# A nanobody interface with a DUF3124 protein

The target is a DUF3124 domain-containing protein from Desulfobulbaceae bacterium A2. The binding site consists mainly of strands, bordered by loops.

Target sequence: MRSFASGLFTLLLIGGLFCQAAPAEETIPRWWQQTLLIPVYSDIYGGDRYRDKPILLTSTLVLRNCDPLHPISVDLVDYLDNGGKLIRQYLQQPQVLGPLASTHFIVRESDTAGGAGAKFIVRWHADKAVVEPIVESVMIGTIMQQGISFSSRGRILAGERPSTDQASSK

Starting nanobody (VHH): QVQLQESGGGLVQAGGSLRLSCAASGTTLSIYLAGWYRQAPGKEREFVATINRFGNAKYADSVKGRFTISRDNAKNTVYLQMNSLKPEDTAVYYCAVSLYLTFKDAYWGQGTQVTVSS

The structures here are computed models, so every effect on binding is a prediction, not a measurement. Nanobody numbering is sequential. Each step introduces substitutions into the template, the best design so far, and is judged against it.

## Contacts of CDR1 and CDR3

The first step is I31H+K104Y. Binder I31 packs against target L80 and I121, and binder K104 forms a salt bridge with target E160. The pair is predicted to be severely damaging, and no reliable pose emerges. Adding polarity at a hydrophobic contact and removing a charge pair could each contribute.

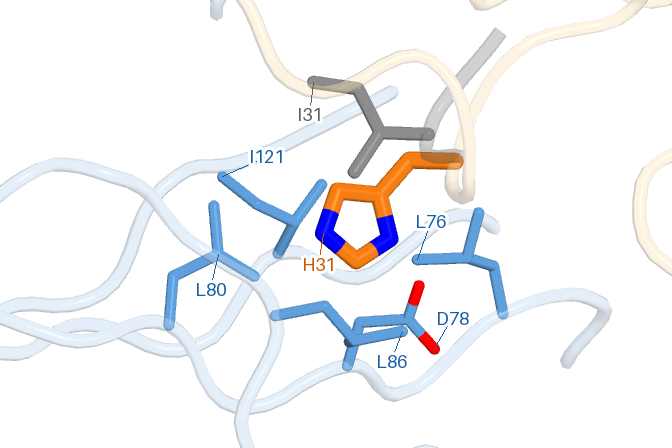
I31H, overlaid on the earlier pose, is shown with the old side chain gray, the new one orange, and target L80, I121 and neighbors blue. Throughout, dashed lines are the polar contacts of just the one model drawn; the discussion ignores those that don't recur across predictions.

In L101Y+T102S, the outgoing leucine rests on target R123 and H125, while the threonine has no stable contact. The prediction is advantageous, and the variant becomes the template. Binder Y101 keeps those contacts, extends its packing to target Q33, D75 and W124, and hydrogen-bonds to D75 and the W124 backbone. Binder S102 only grazes target E160, so the tyrosine is the likelier contributor, although it is not tested alone.

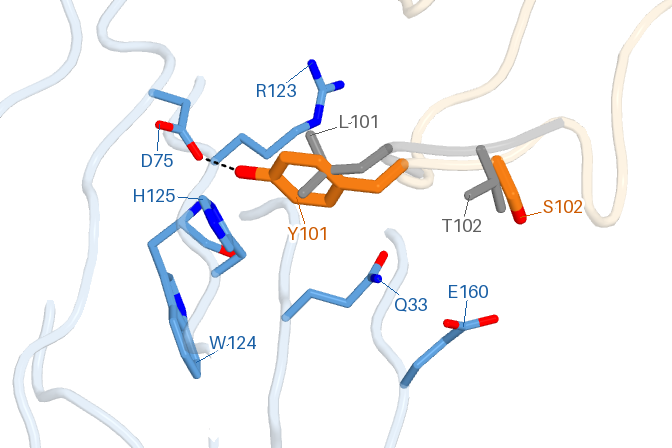
L101Y+T102S is shown with target Q33, D75, R123, W124, H125 and E160.

## The CDR loops across the strand surface

S30Y+Y32F+R53K+F54S alters CDR1 and CDR2 together. Binder S30 and R53 engage target D78 by a hydrogen bond and a salt bridge, binder Y32 skims target R123, and binder F54 covers target D75 and the L91–P94 loop. Severe damage is predicted, with no dependable pose. Losing the aromatic cover is one plausible cause among several.

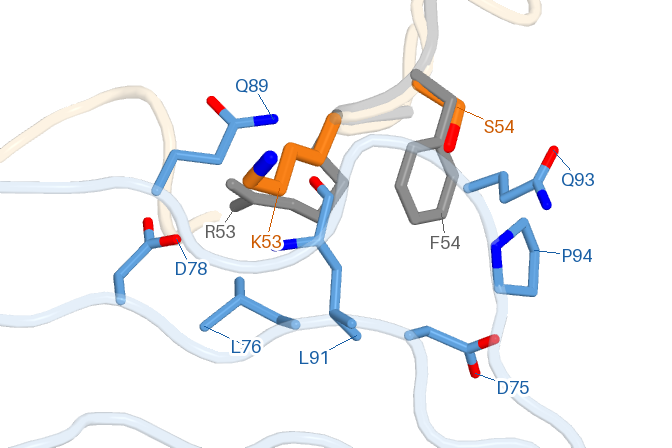
R53K+F54S is overlaid on the earlier pose near target D78, Q89, L91 and P94.

N56S+Y100T replaces an asparagine with no lasting contact and a tyrosine lying along target A158, G159 and E160. It is predicted to be tolerated, without gain, and is not retained. Binder T100 still packs on target A158 and G159, and binder S102 gains a hydrogen bond to E160. Position 100 apparently does not need a ring.

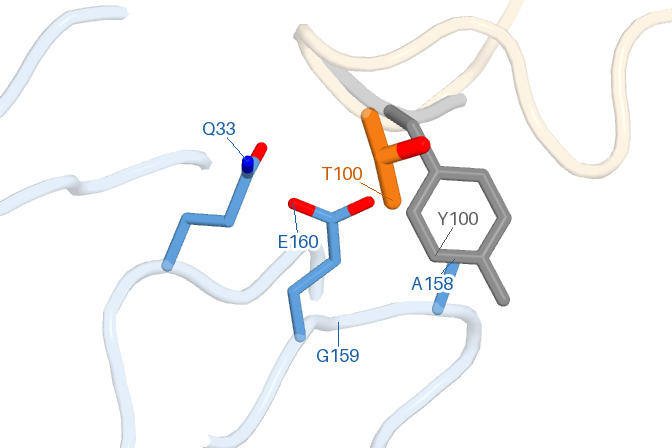
Y100T is shown beside target Q33, A158, G159 and E160.

In S30T+L99M, the serine is the one bonded to target D78. The leucine packs on target T35 and L157 and makes backbone hydrogen bonds to T35 and R123. This combination is predicted to be highly damaging. The pose shifts: binder T30 and M99 bond to target R123 through backbone, and CDR1 loses target L80, G84 and L86. The flexible methionine may seat CDR3 less well than leucine.

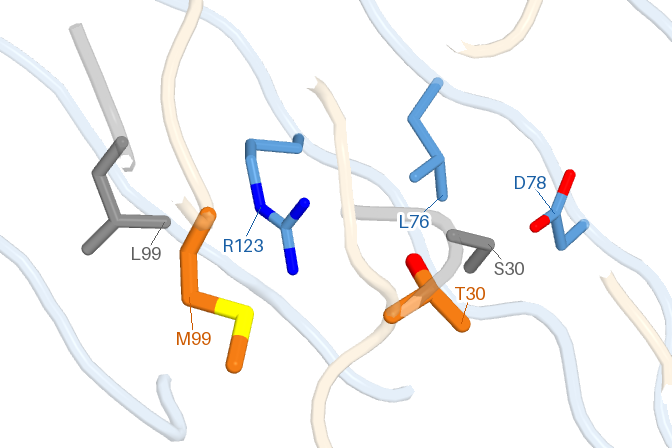
L99M+S30T is shown near target L76, D78 and R123, with the old binder overlaid on the new pose.

S30T+R53L+F54Y+L99I revisits those positions and also replaces the arginine paired with target D78 and the phenylalanine on the L91–P94 loop. It is predicted to be damaging. The nanobody adopts a different pose, with Y54 on target D78, L80 and I121, and L53 and I99 scarcely engaged. Losing the salt bridge and the leucine packing may release the original orientation.

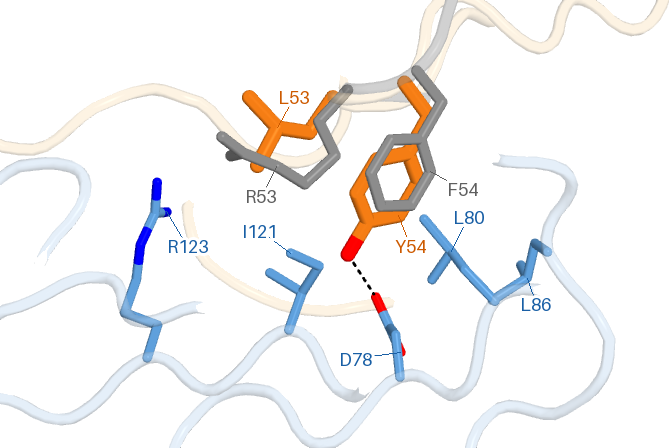
F54Y+R53L is shown near target D78, L80 and I121, with the old binder overlaid on the new pose.

Next comes L33Y+R53K. Binder L33 brushes target R123, while binder R53 packs on target L76 and Q89, hydrogen-bonds to Q89 and pairs with D78. The predicted effect is strongly damaging. The lysine keeps the salt bridge but not the Q89 bond, and the tyrosine packs on R123. CDR3 loses backbone bonds to target Q33, T35 and R123, suggesting that the bulky ring may displace it.

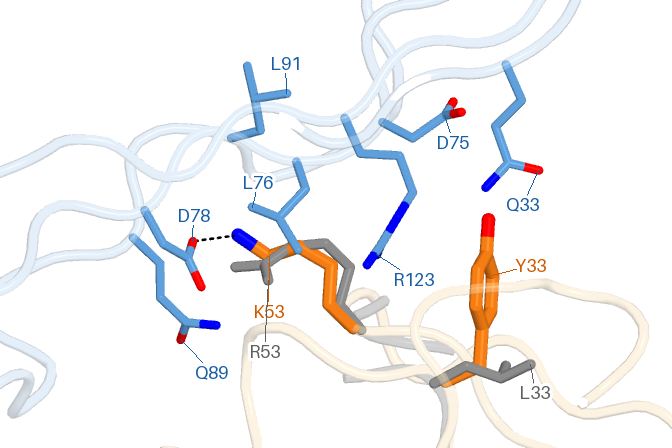
R53K+L33Y is shown with target L76, D78, Q89 and R123.

F54Y+Y100R changes the rings lying on target L91–P94 and A158–E160, respectively. It is predicted to be advantageous and supplies the new template. Binder Y54 stays on the loop and adds a hydrogen bond to the target D75 backbone. Binder R100 keeps its packing, bonds to the target G159 backbone and forms salt bridges with E160 and D165. Either substitution could account for the gain, as both add polar contacts to existing packing.

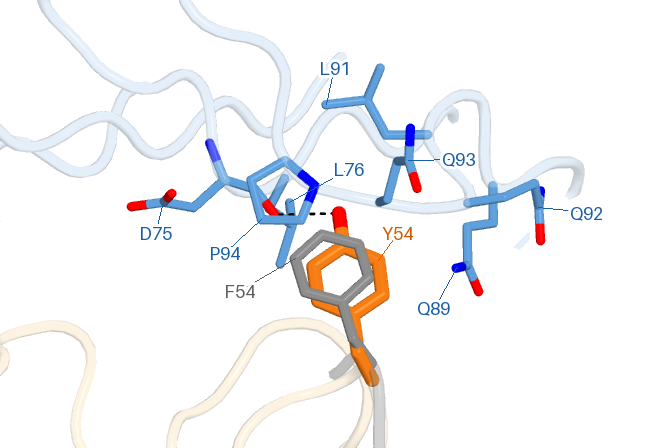
F54Y is shown against target D75, Q92, Q93 and P94.

## CDR1 and the aromatic contacts

T28I+L33I replaces a threonine hydrogen-bonded to the target G84 backbone and the leucine just reaching target R123. Modeling predicts a severely damaging effect and gives no trustworthy pose. Isoleucine lacks the threonine's hydroxyl, which may matter, but the substitutions are not separated.

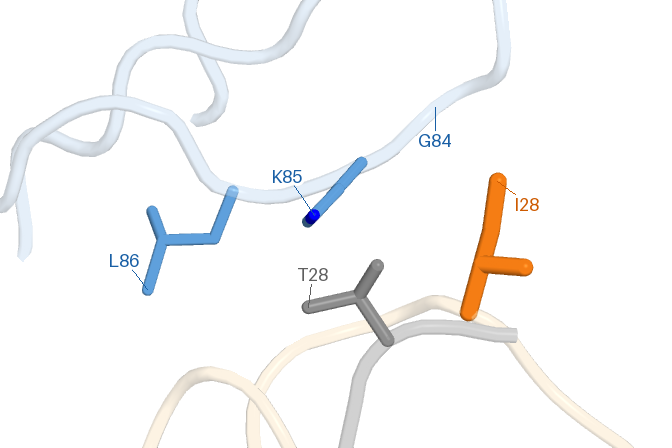
T28I is shown beside target G84, K85 and L86.

T28A+S30G+I31G+Y101V shrinks side chains in both CDR1 and CDR3. The CDR1 residues meet the target surface around L80, G84 and I121, while binder Y101 packs on target W32, Q33, R123 and H125 and bonds to D75. The set is predicted to be heavily damaging, and the pose is uncertain. So much packing surface is probably hard to spare.

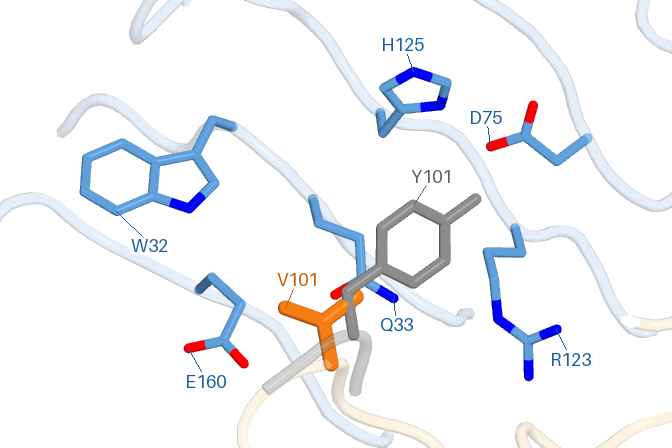
Y101V is shown with target W32, Q33, D75, R123 and H125.

With R53V+Y54W, the outgoing arginine engages target L76, D78 and Q89, and the tyrosine bonds to the target D75 backbone. The prediction is damaging. Binder V53 retains only target L76, and binder W54 covers the L91–P94 loop without the hydrogen bond. A larger ring apparently cannot offset the lost polar contacts.

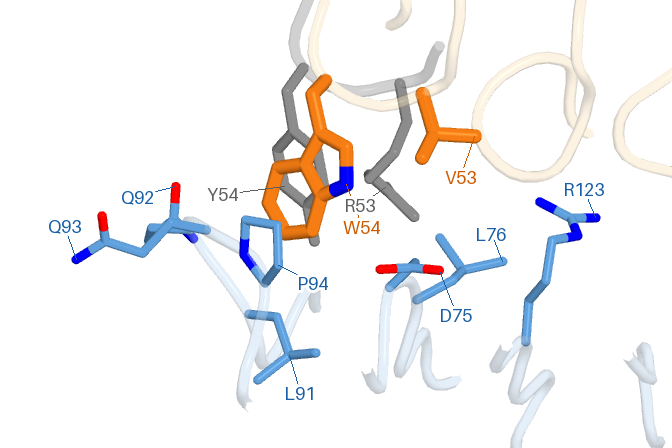
Y54W+R53V is shown with target D75, L76, L91 and P94.

S30G+L33I+Y101L+S102G changes two lightly engaged CDR1 residues, the tyrosine bonded to target D75, and a serine now bonded to target E160. It is predicted to be very damaging. Binder L101 keeps target Q33 and H125 but loses W32, D75, R123 and E160, and binder G102 makes no persistent contact. The weakened CDR3 contacts offer the likeliest explanation.

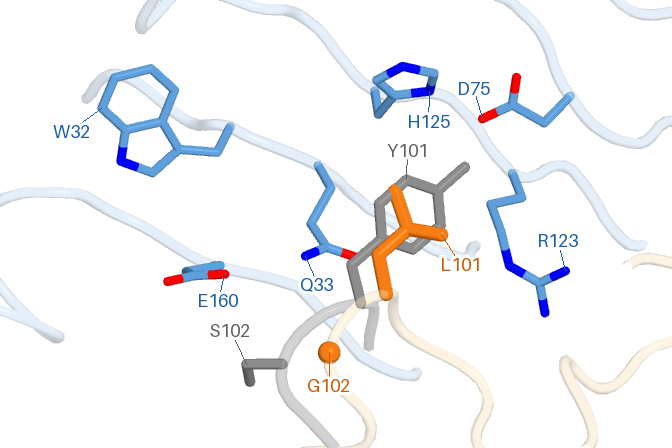
Y101L+S102G is shown with target Q33, D75, H125 and E160.

## The surfaces around target R123 and E160

In L29I+L33I+A34P+S102N, binder L29 and A34 have no regular target contact, L33 grazes target R123, and S102 bonds to target E160. The combination is predicted to be advantageous and is adopted as the template. Binder I33 now packs on R123, and N102 packs on E160 while keeping a backbone bond. Binder I29 and P34 remain off the target, though they might shape CDR1. The contacts do not fully explain the gain, since some are lost, including those of binder R53's hydrogen bond to target Q89 and R100's salt bridge to D165. L33I also occurs in two severely damaging steps, so its own effect is unresolved.

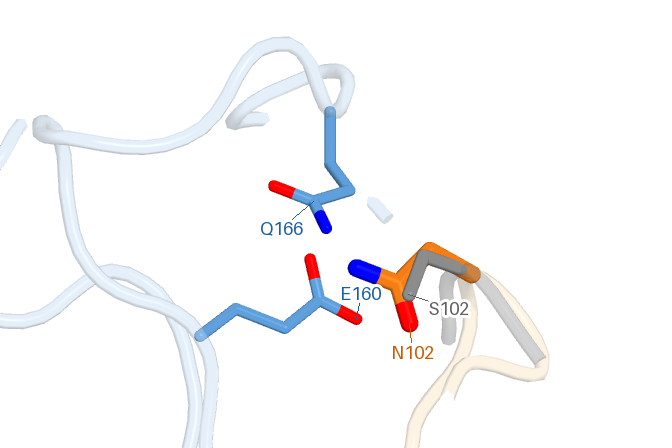
S102N is shown beside target E160 and Q166.

I31F+I33D replaces the isoleucine on target L80 and I121 and the one on target R123. A damaging effect is predicted. Binder F31 packs on target D78, L80 and L86 but leaves I121. Binder D33 makes no stable contact despite the arginine's opposite charge, suggesting that packing serves better here.

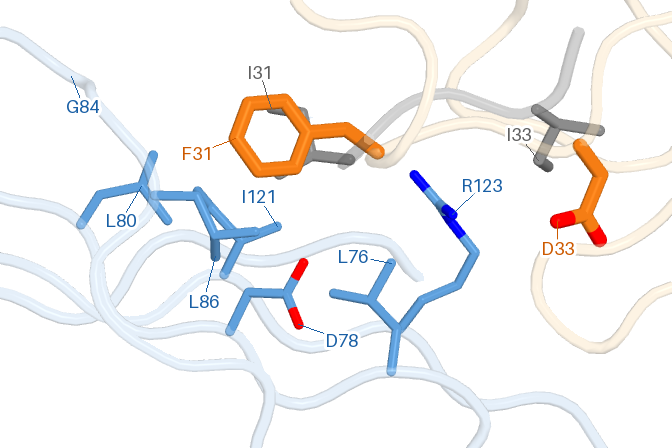
I31F+I33D is shown with target L80, L86, I121 and R123.

I31W+Y54T exchanges the same I31 and the tyrosine that bonds to target D75 and covers Q92–P94. The pair is predicted to be severely damaging. Binder W31 keeps target L80 and I121 and adds L76, whereas binder T54 loses D75 and Q92. The missing ring is a likely cause, though tryptophan may also fit poorly.

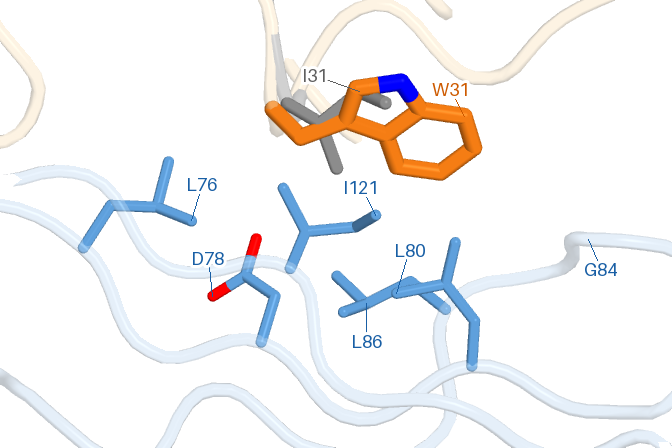
I31W is shown with target L76, L80 and I121.

I31R+Y101N puts polar side chains in place of the residues packed on target L80 and I121 and on target Q33, R123 and H125. The predicted result is strongly damaging. Binder R31 bonds to the target G84 backbone but gives up its packing, and binder N101 retains only a backbone bond to target E160. Hydrogen bonds seem a poor exchange for this buried surface.

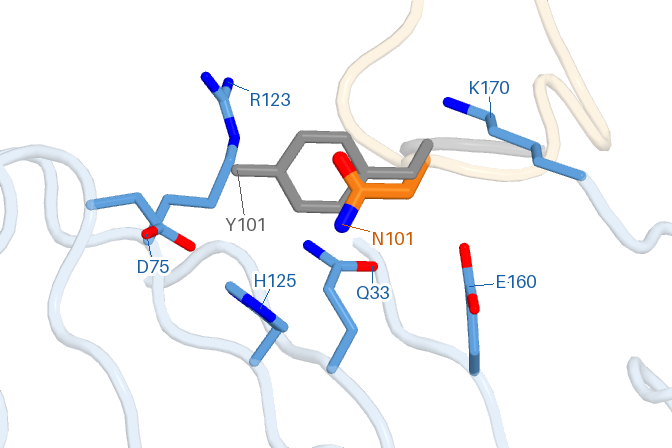
Y101N is shown with target Q33, D75, R123, H125 and E160.

T28H+R100Q replaces the threonine bonded to target G84 and the arginine lying along target A158–E160. It is predicted to be tolerated, and the template stands. Binder H28 only brushes G84, while binder Q100 reproduces the packing and the bond to the G159 backbone. Neither the G84 bond nor a positive charge at position 100 appears essential.

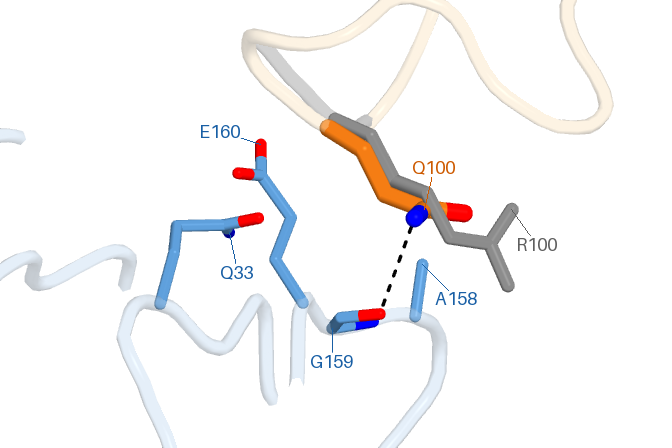
R100Q is shown beside target Q33, A158, G159 and E160.

## The resulting interface

The best design carries L29I+L33I+A34P+F54Y+Y100R+L101Y+T102N relative to the start. It is predicted to be far better than the starting nanobody, and its interface is modeled with confidence.

Final nanobody: QVQLQESGGGLVQAGGSLRLSCAASGTTISIYIPGWYRQAPGKEREFVATINRYGNAKYADSVKGRFTISRDNAKNTVYLQMNSLKPEDTAVYYCAVSLRYNFKDAYWGQGTQVTVSS

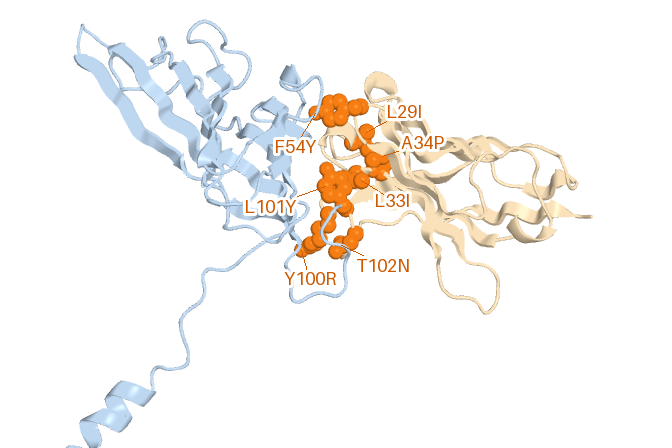
The final complex shows the target in pale blue and the binder in pale orange, with side chains that differ from the start as orange spheres.

Because the substitutions come in groups, preferences at single positions are inferences. In CDR1, the predictions favor a compact hydrophobic residue, isoleucine, at position 31 against target L80 and I121, and modest aliphatic packing at 33 against target R123. In CDR2, they favor arginine at 53 to pair with target D78, and tyrosine at 54 to cover Q92–P94 and bond to the D75 backbone.

In CDR3, they favor leucine at 99 on target T35, L157 and A158, and tyrosine at 101 to pack on R123 and H125 while bonding to D75. A small polar residue at 102 suits target E160. Binder positions 28 and 100 are more permissive, accepting histidine and glutamine together.

The predictions disfavor aromatic, charged or glycine replacements at binder position 31, tyrosine or aspartate at 33, replacing R53 or L99, and removing the ring at 54 or 101.